Side-chain swaps in a minibinder against an Asp23/Gls24 family protein

The target was an Asp23/Gls24 family envelope stress response protein from Natrialbaceae: MSERDTVIERIAAATLRVDVPLERGGELAVAAQEALESLAIVRYADVRELGAVDAGDDGLAVTIDCRLTLHGDDATAAEATGRQALREADRVLGIDRFETVDGPYRIERW

The starting design was a 71-residue minibinder: NKNLTPAQRRRKRLFKKLVKASKKMEKEEGKTERFKSVVLEIMKRKGIKPAKITPDQYLDIAEEAIDIVQQ

The site comprised two target loops, P21 to E27 and G56 to L60, with neighbouring helix and strand residues. It offered nonpolar side chains (V20, L22, L28, L50, V53, A55 and L60), several acidic ones, and exposed backbone around its glycines. The binder met it with helix 1, helix 3 and the loop preceding helix 3.

Every structure, gain, loss and neutral result here was estimated by computation, not measured. Each trial modified the best design so far, called the parent.

1. The first trial swapped V to M at position 19, I to N at position 53 and P to W at position 55. Binder V19 had grazed target A55, while I53 and P55 lay against target L28, with I53 also making a backbone hydrogen bond to it. A large loss was predicted, and the parent was kept. No reliable pose emerged; a polar asparagine or bulky tryptophan may have disturbed packing around target L28.

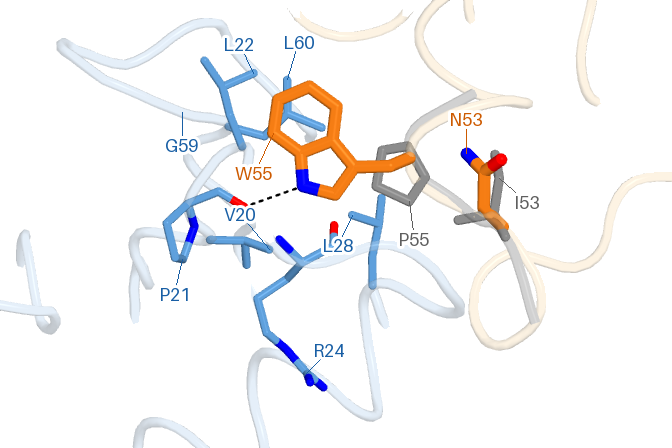
P to W at position 55 and I to N at position 53 near target V20, L28 and L60, with old side chains gray, new ones orange and target residues blue. Throughout, dashed lines are the polar contacts of just the one model drawn; only those that persist from model to model count as bonds in the text.

2. Next came F to N at position 15, K to W at position 36 and I to V at position 53. Binder F15 had covered target L22, A55, G59 and L60, K36 had brushed target A52 and D54, and I53 had held target L28. The combination was expected to hurt and was dropped. The binder could not be placed confidently, though lost nonpolar surface at positions 15 and 53 was a plausible cause.

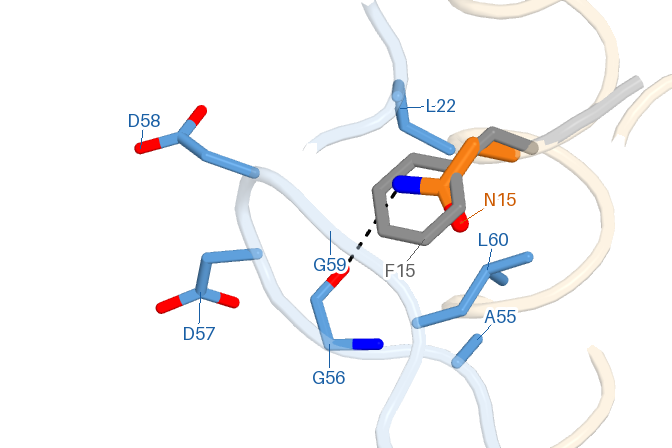
F to N at position 15, with target L22, A55, G59 and L60.

3. A single swap, F to H at position 15, replaced the ring resting on target L22, A55, G59 and L60. Predicted binding was essentially unchanged, so the parent stayed. Histidine touched target L22, D58 and G59 and hydrogen-bonded to the backbone of G56 and G59, while binder K36 gained a salt bridge with target D54. New polar contacts apparently balanced the lost nonpolar packing.

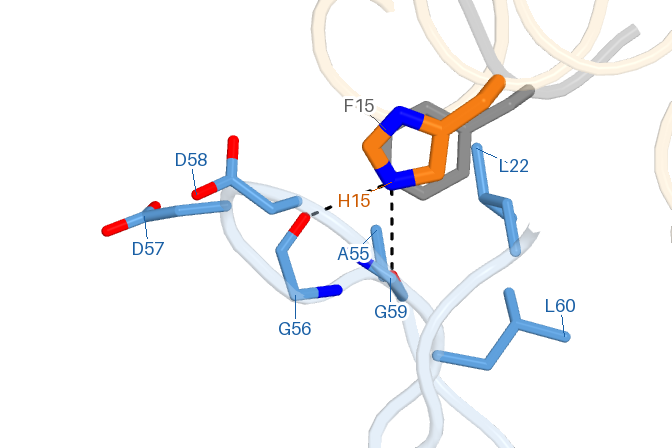
F to H at position 15, beside target L22 and the G56 to L60 loop.

4. This trial paired R to M at position 11 with F to W at position 15. Binder R11 had hydrogen-bonded to the backbone of target L22, beside the patch under binder F15. The calculation was indifferent, and neither swap was kept. Methionine packed against target L22, and tryptophan met target L22, D58 and G59, bonding to the G59 backbone. The exchanged contacts may have been of similar value.

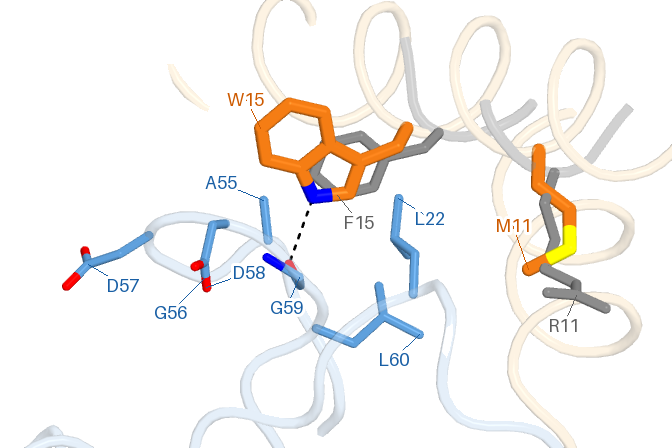
F to W at position 15 and R to M at position 11, with target L22, D58 and G59.

5. The swaps were K to E at position 12, F to I at position 15 and K to E at position 52. Binder K12 had skimmed target L22, F15 had occupied its usual patch, and K52 had formed a salt bridge with target E27. The set was strongly disfavored by the calculation and discarded. There was no trustworthy pose, but the glutamates may have been repelled by this acidic site, and losing the ring may have contributed.

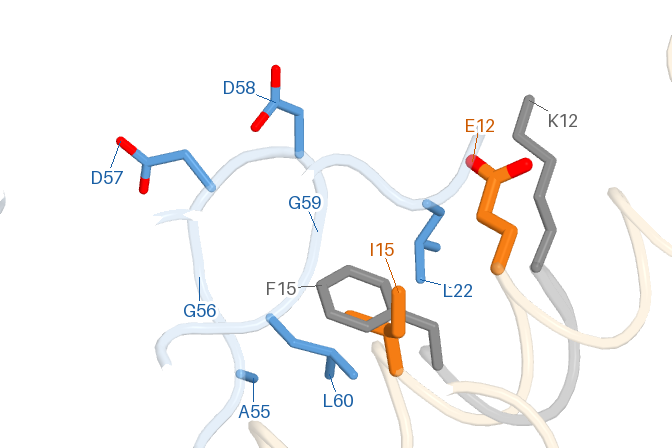
F to I at position 15 and K to E at position 12, with target L22, D57 and D58.

6. R to E at position 11 was combined with K to I at position 36. The arginine had bonded to the backbone of target L22, and the lysine had lightly touched target A52 and D54. The pair was predicted to impair binding, leaving the parent in place. The pose was uncertain. Glutamate cannot donate a hydrogen bond as arginine does, and removing positive charge probably suited the site poorly.

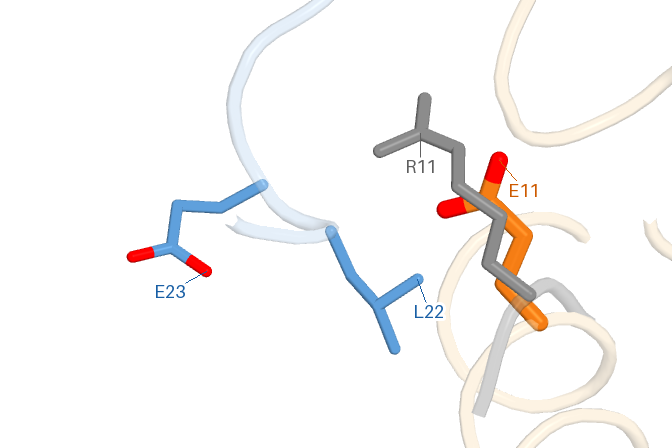
R to E at position 11, with target L22 and E23.

7. P to I at position 55 changed a helix 3 residue that had packed only against target L28. The predicted gain was large, and this design became the parent. Isoleucine reached target V20, G25, L28 and L60, and its backbone hydrogen-bonded to that of G25 and G26. Binder Q8 and R11 gained bonds to the target E23 backbone, although binder K52 lost its salt bridge. Proline lacks an amide hydrogen, so the swap probably helped by supplying a backbone donor as well as filling a nonpolar pocket.

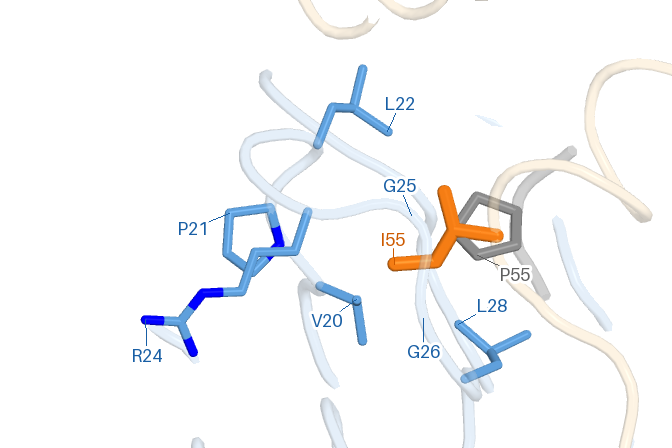
P to I at position 55, with target V20, G25, G26 and L28.

8. I to V at position 55 came with L to I at position 59. Binder I55 had filled that pocket, whereas L59 had only grazed target L22 and L60. These swaps were expected to hurt greatly and were not retained. Valine lost contact with target V20 and the backbone bond to G25, and binder Q8 and R11 lost contacts along the same loop. The shorter side chain may have seated that loop less well, though its effect was not isolated.

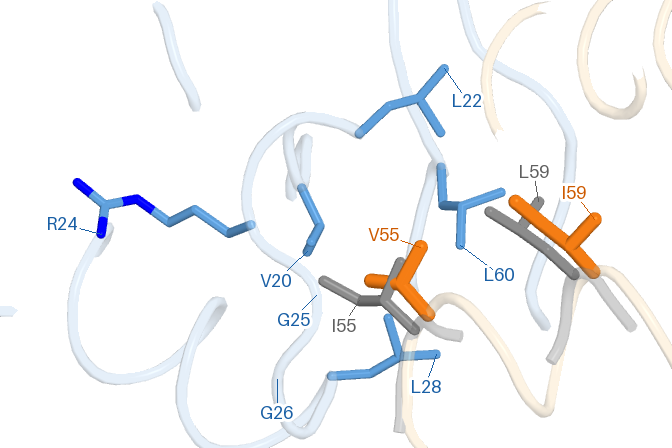
I to V at position 55 and L to I at position 59, with target V20, L22, G25 and L60.

9. In helix 1, R to K at position 11 accompanied F to M at position 15. Arginine had lain along target L22 to G25, bonding to the L22 and E23 backbone, and phenylalanine had covered target L22, A55, D58 and G59. A large predicted loss left the parent unchanged. Methionine still packed in the patch, but lysine kept only the bond to target L22, and binder I55 let go of target G25. Lysine probably could not reproduce the reach of arginine's broad guanidinium group.

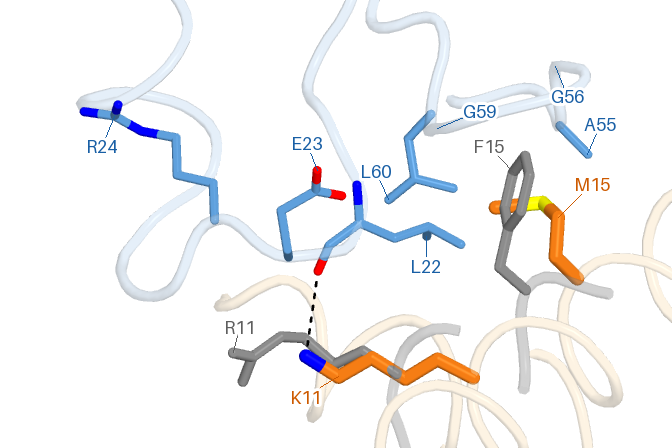
F to M at position 15 and R to K at position 11, with target L22, E23, A55 and G59.

10. L to R at position 59 altered a residue in only marginal contact with target L22 and L60. It was predicted to impair binding severely and was rejected. No dependable pose was obtained. A long, charged side chain may have been hard to accommodate beside those leucines.

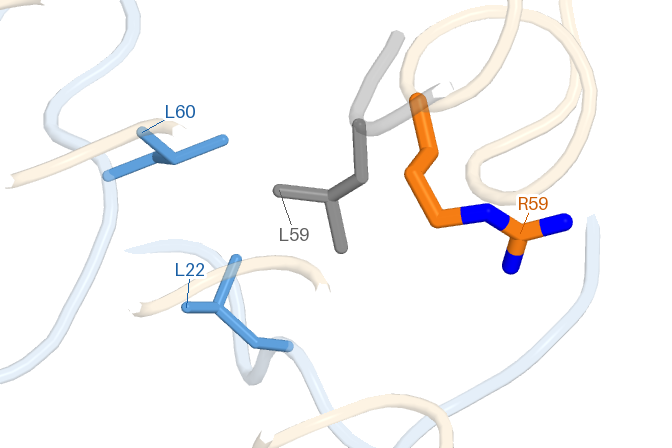
L to R at position 59, with target L22 and L60.

11. F to H at position 15 was tried with L to F at position 18. Binder F15 had contacted target L22, A55, D58 and G59, and L18 only target A55. The calculation favored the pair, and both were carried forward. Histidine again bonded to the backbone of target G56 and G59, while the new phenylalanine spread over target D54, A55 and L60. Histidine alone had been neutral in an earlier parent, so the larger residue at 18 may have helped by covering surface that histidine left open.

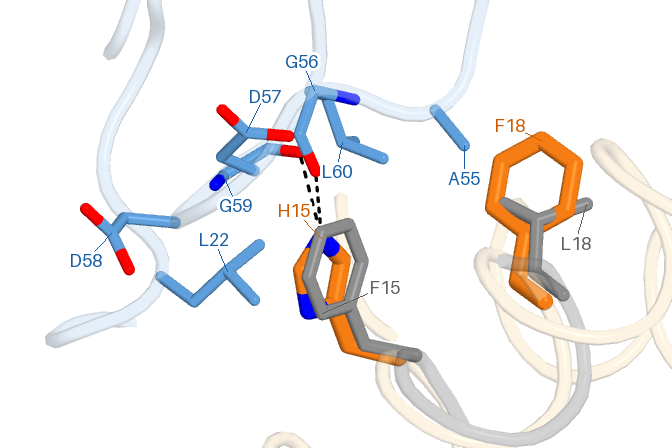
F to H at position 15 and L to F at position 18, with target A55, G56, G59 and L60.

12. This trial made D to H at position 56 and Y to I at position 58. Binder D56 had shared a backbone hydrogen bond with target G25, and Y58 had rested on target V53 and L60 while bonding to the V53 backbone. The result was a predicted loss, and the parent stood. Isoleucine kept only the packing on target V53, and binder positions 55 and 56 both lost their bonds to target G25. Either change could have been responsible.

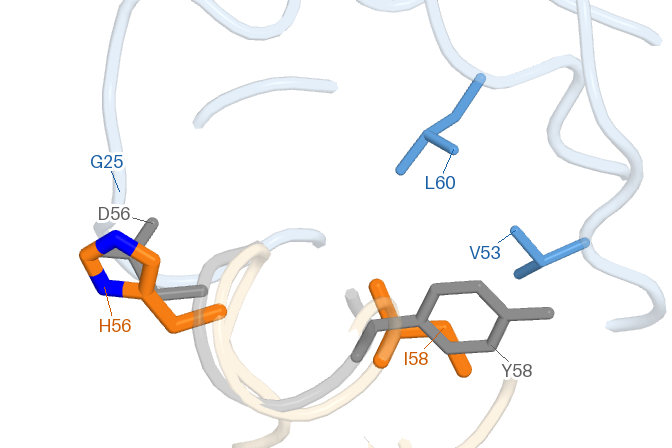
Y to I at position 58 and D to H at position 56, with target G25, V53 and L60.

13. L to I at position 59 was now made alone, where leucine had just reached target L60. It was disfavored by the calculation and set aside. Isoleucine made an equally faint contact with target L22, so the contacts did not explain the result.

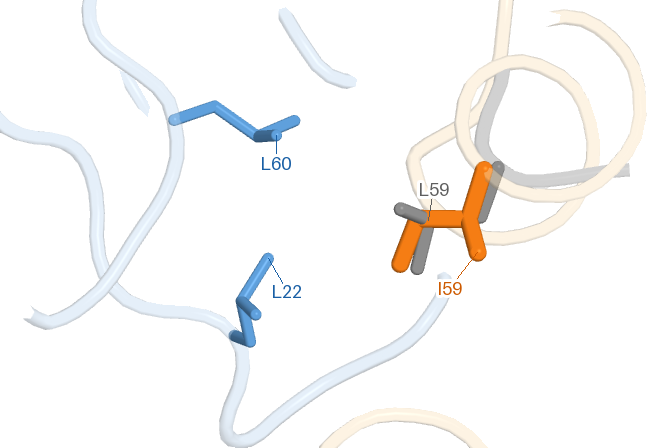
L to I at position 59, with target L22 and L60.

14. The swaps were R to N at position 11, S to Y at position 22 and I to T at position 55. Binder R11 had engaged target L22 to G25, S22 had brushed target A55, and I55 had held target G25, G26 and L28. Together they were expected to hurt, and none was kept. Tyrosine gained a hydrogen bond to target D54, but asparagine hardly reached the loop and threonine retained only the backbone bond to target G26. Those losses probably outweighed the new bond.

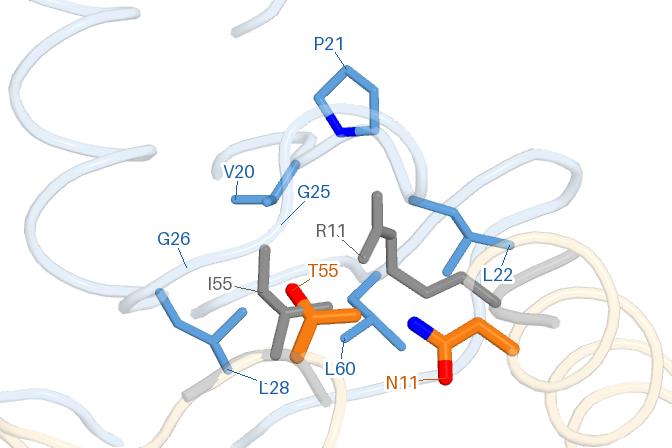
I to T at position 55 and R to N at position 11, with target L22, G25, G26 and L28.

15. I to Y at position 55 replaced a residue packed against target G25 and L28 and backbone-bonded to G25 and G26. The swap was predicted to impair binding, so isoleucine remained. Tyrosine touched more of the pocket and bonded to the backbone of target V20 and L60. However, the bond to target G25 disappeared, and binder R11 lost target E23, R24 and G25. The ring may have displaced the loop, costing more than its extra contacts returned.

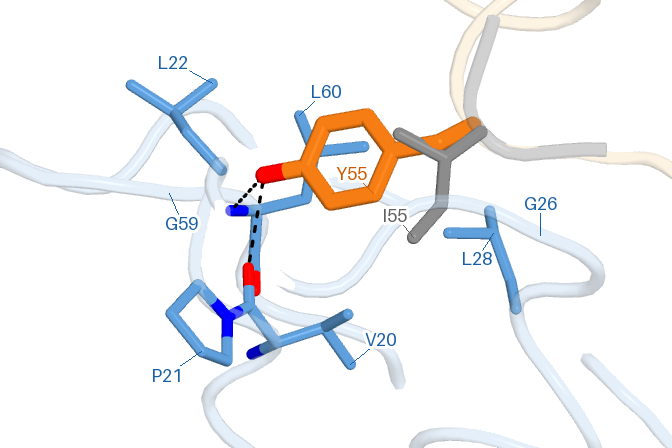
I to Y at position 55, with target V20, P21, L22, L28 and L60.

16. I to F at position 53 enlarged the loop residue that packed against target L28 and bonded to its backbone. A loss was predicted, and the parent was retained. Phenylalanine preserved both interactions and added contact with target L50, so the contacts offered no clear reason.

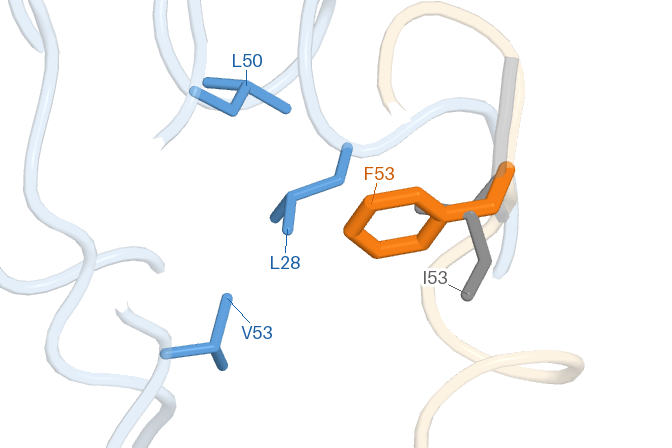
I to F at position 53, with target L28, L50 and V53.

17. F to Y at position 18, P to K at position 50 and I to L at position 55 were made together. Binder F18 had covered target D54, A55 and L60, P50 had grazed target L50, and I55 had held target G25, G26 and L28. The set was predicted to improve binding and was adopted. Tyrosine kept the ring's contacts, and lysine lay against target L50 and G51. Leucine added target L22 and L60 while preserving the backbone bonds, and binder R11 regained packing on target L22. Fuller packing probably helped, but no single swap could be credited.

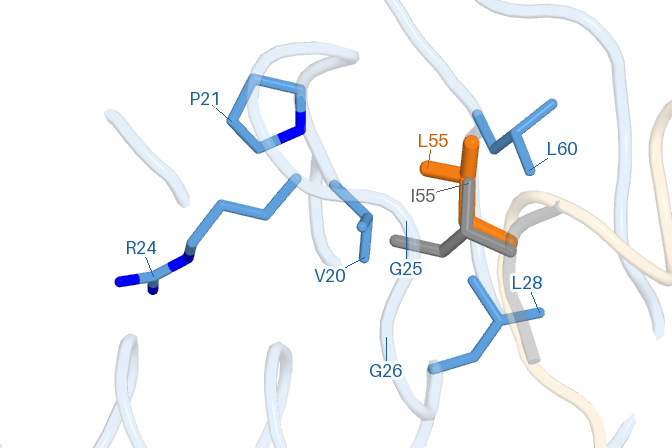
I to L at position 55, with target V20, G25, G26, L28 and L60.

The best design came from trial 17 and represented a large predicted gain over the start, with a confidently modelled interface. It carried the new residues H15, Y18, K50 and L55: NKNLTPAQRRRKRLHKKYVKASKKMEKEEGKTERFKSVVLEIMKRKGIKKAKITLDQYLDIAEEAIDIVQQ

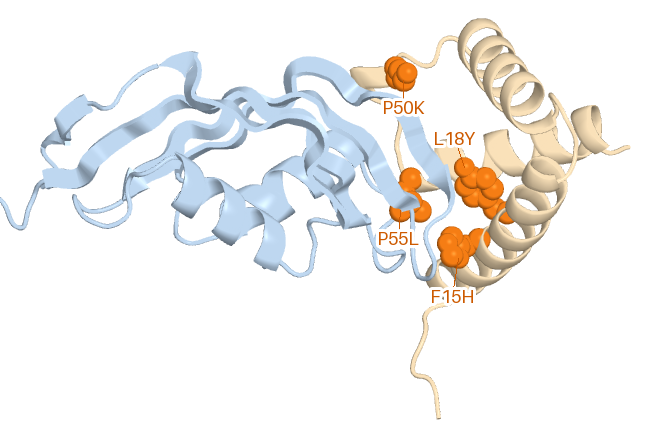
The final complex, with the target pale blue, the binder pale orange and side chains that differ from the start as orange spheres.

The predictions favored a binder that hydrogen-bonded to the target's loop backbones while covering the nonpolar side chains between them. Binder position 55 gave the clearest lesson: isoleucine or leucine packed by target L28 and allowed backbone bonds to target G25 and G26. Proline and tyrosine fared worse than isoleucine, and valine, threonine and tryptophan appeared only in losing combinations. Binder R11, Q8 and D56 held the same target loop, and I53 bonded to target L28.

Across the site, the favored design had histidine at binder position 15, bonding to target G56 and G59, with an aromatic ring at 18 over target D54, A55 and L60. Binder Y58 both packed against and bonded to target V53. At the edges, binder K36 paired with target D54 and binder K50 lay on target L50, although their separate contributions were untested.

The predictions argued against phenylalanine at binder position 53 and against replacing L59 with arginine or isoleucine, despite its faint contacts. Combined swaps also suggested avoiding added glutamates near this acidic site, or shorter residues in place of binder R11. Extra contacts were not favored when they came at the expense of the hold on the target's L22 to G26 stretch.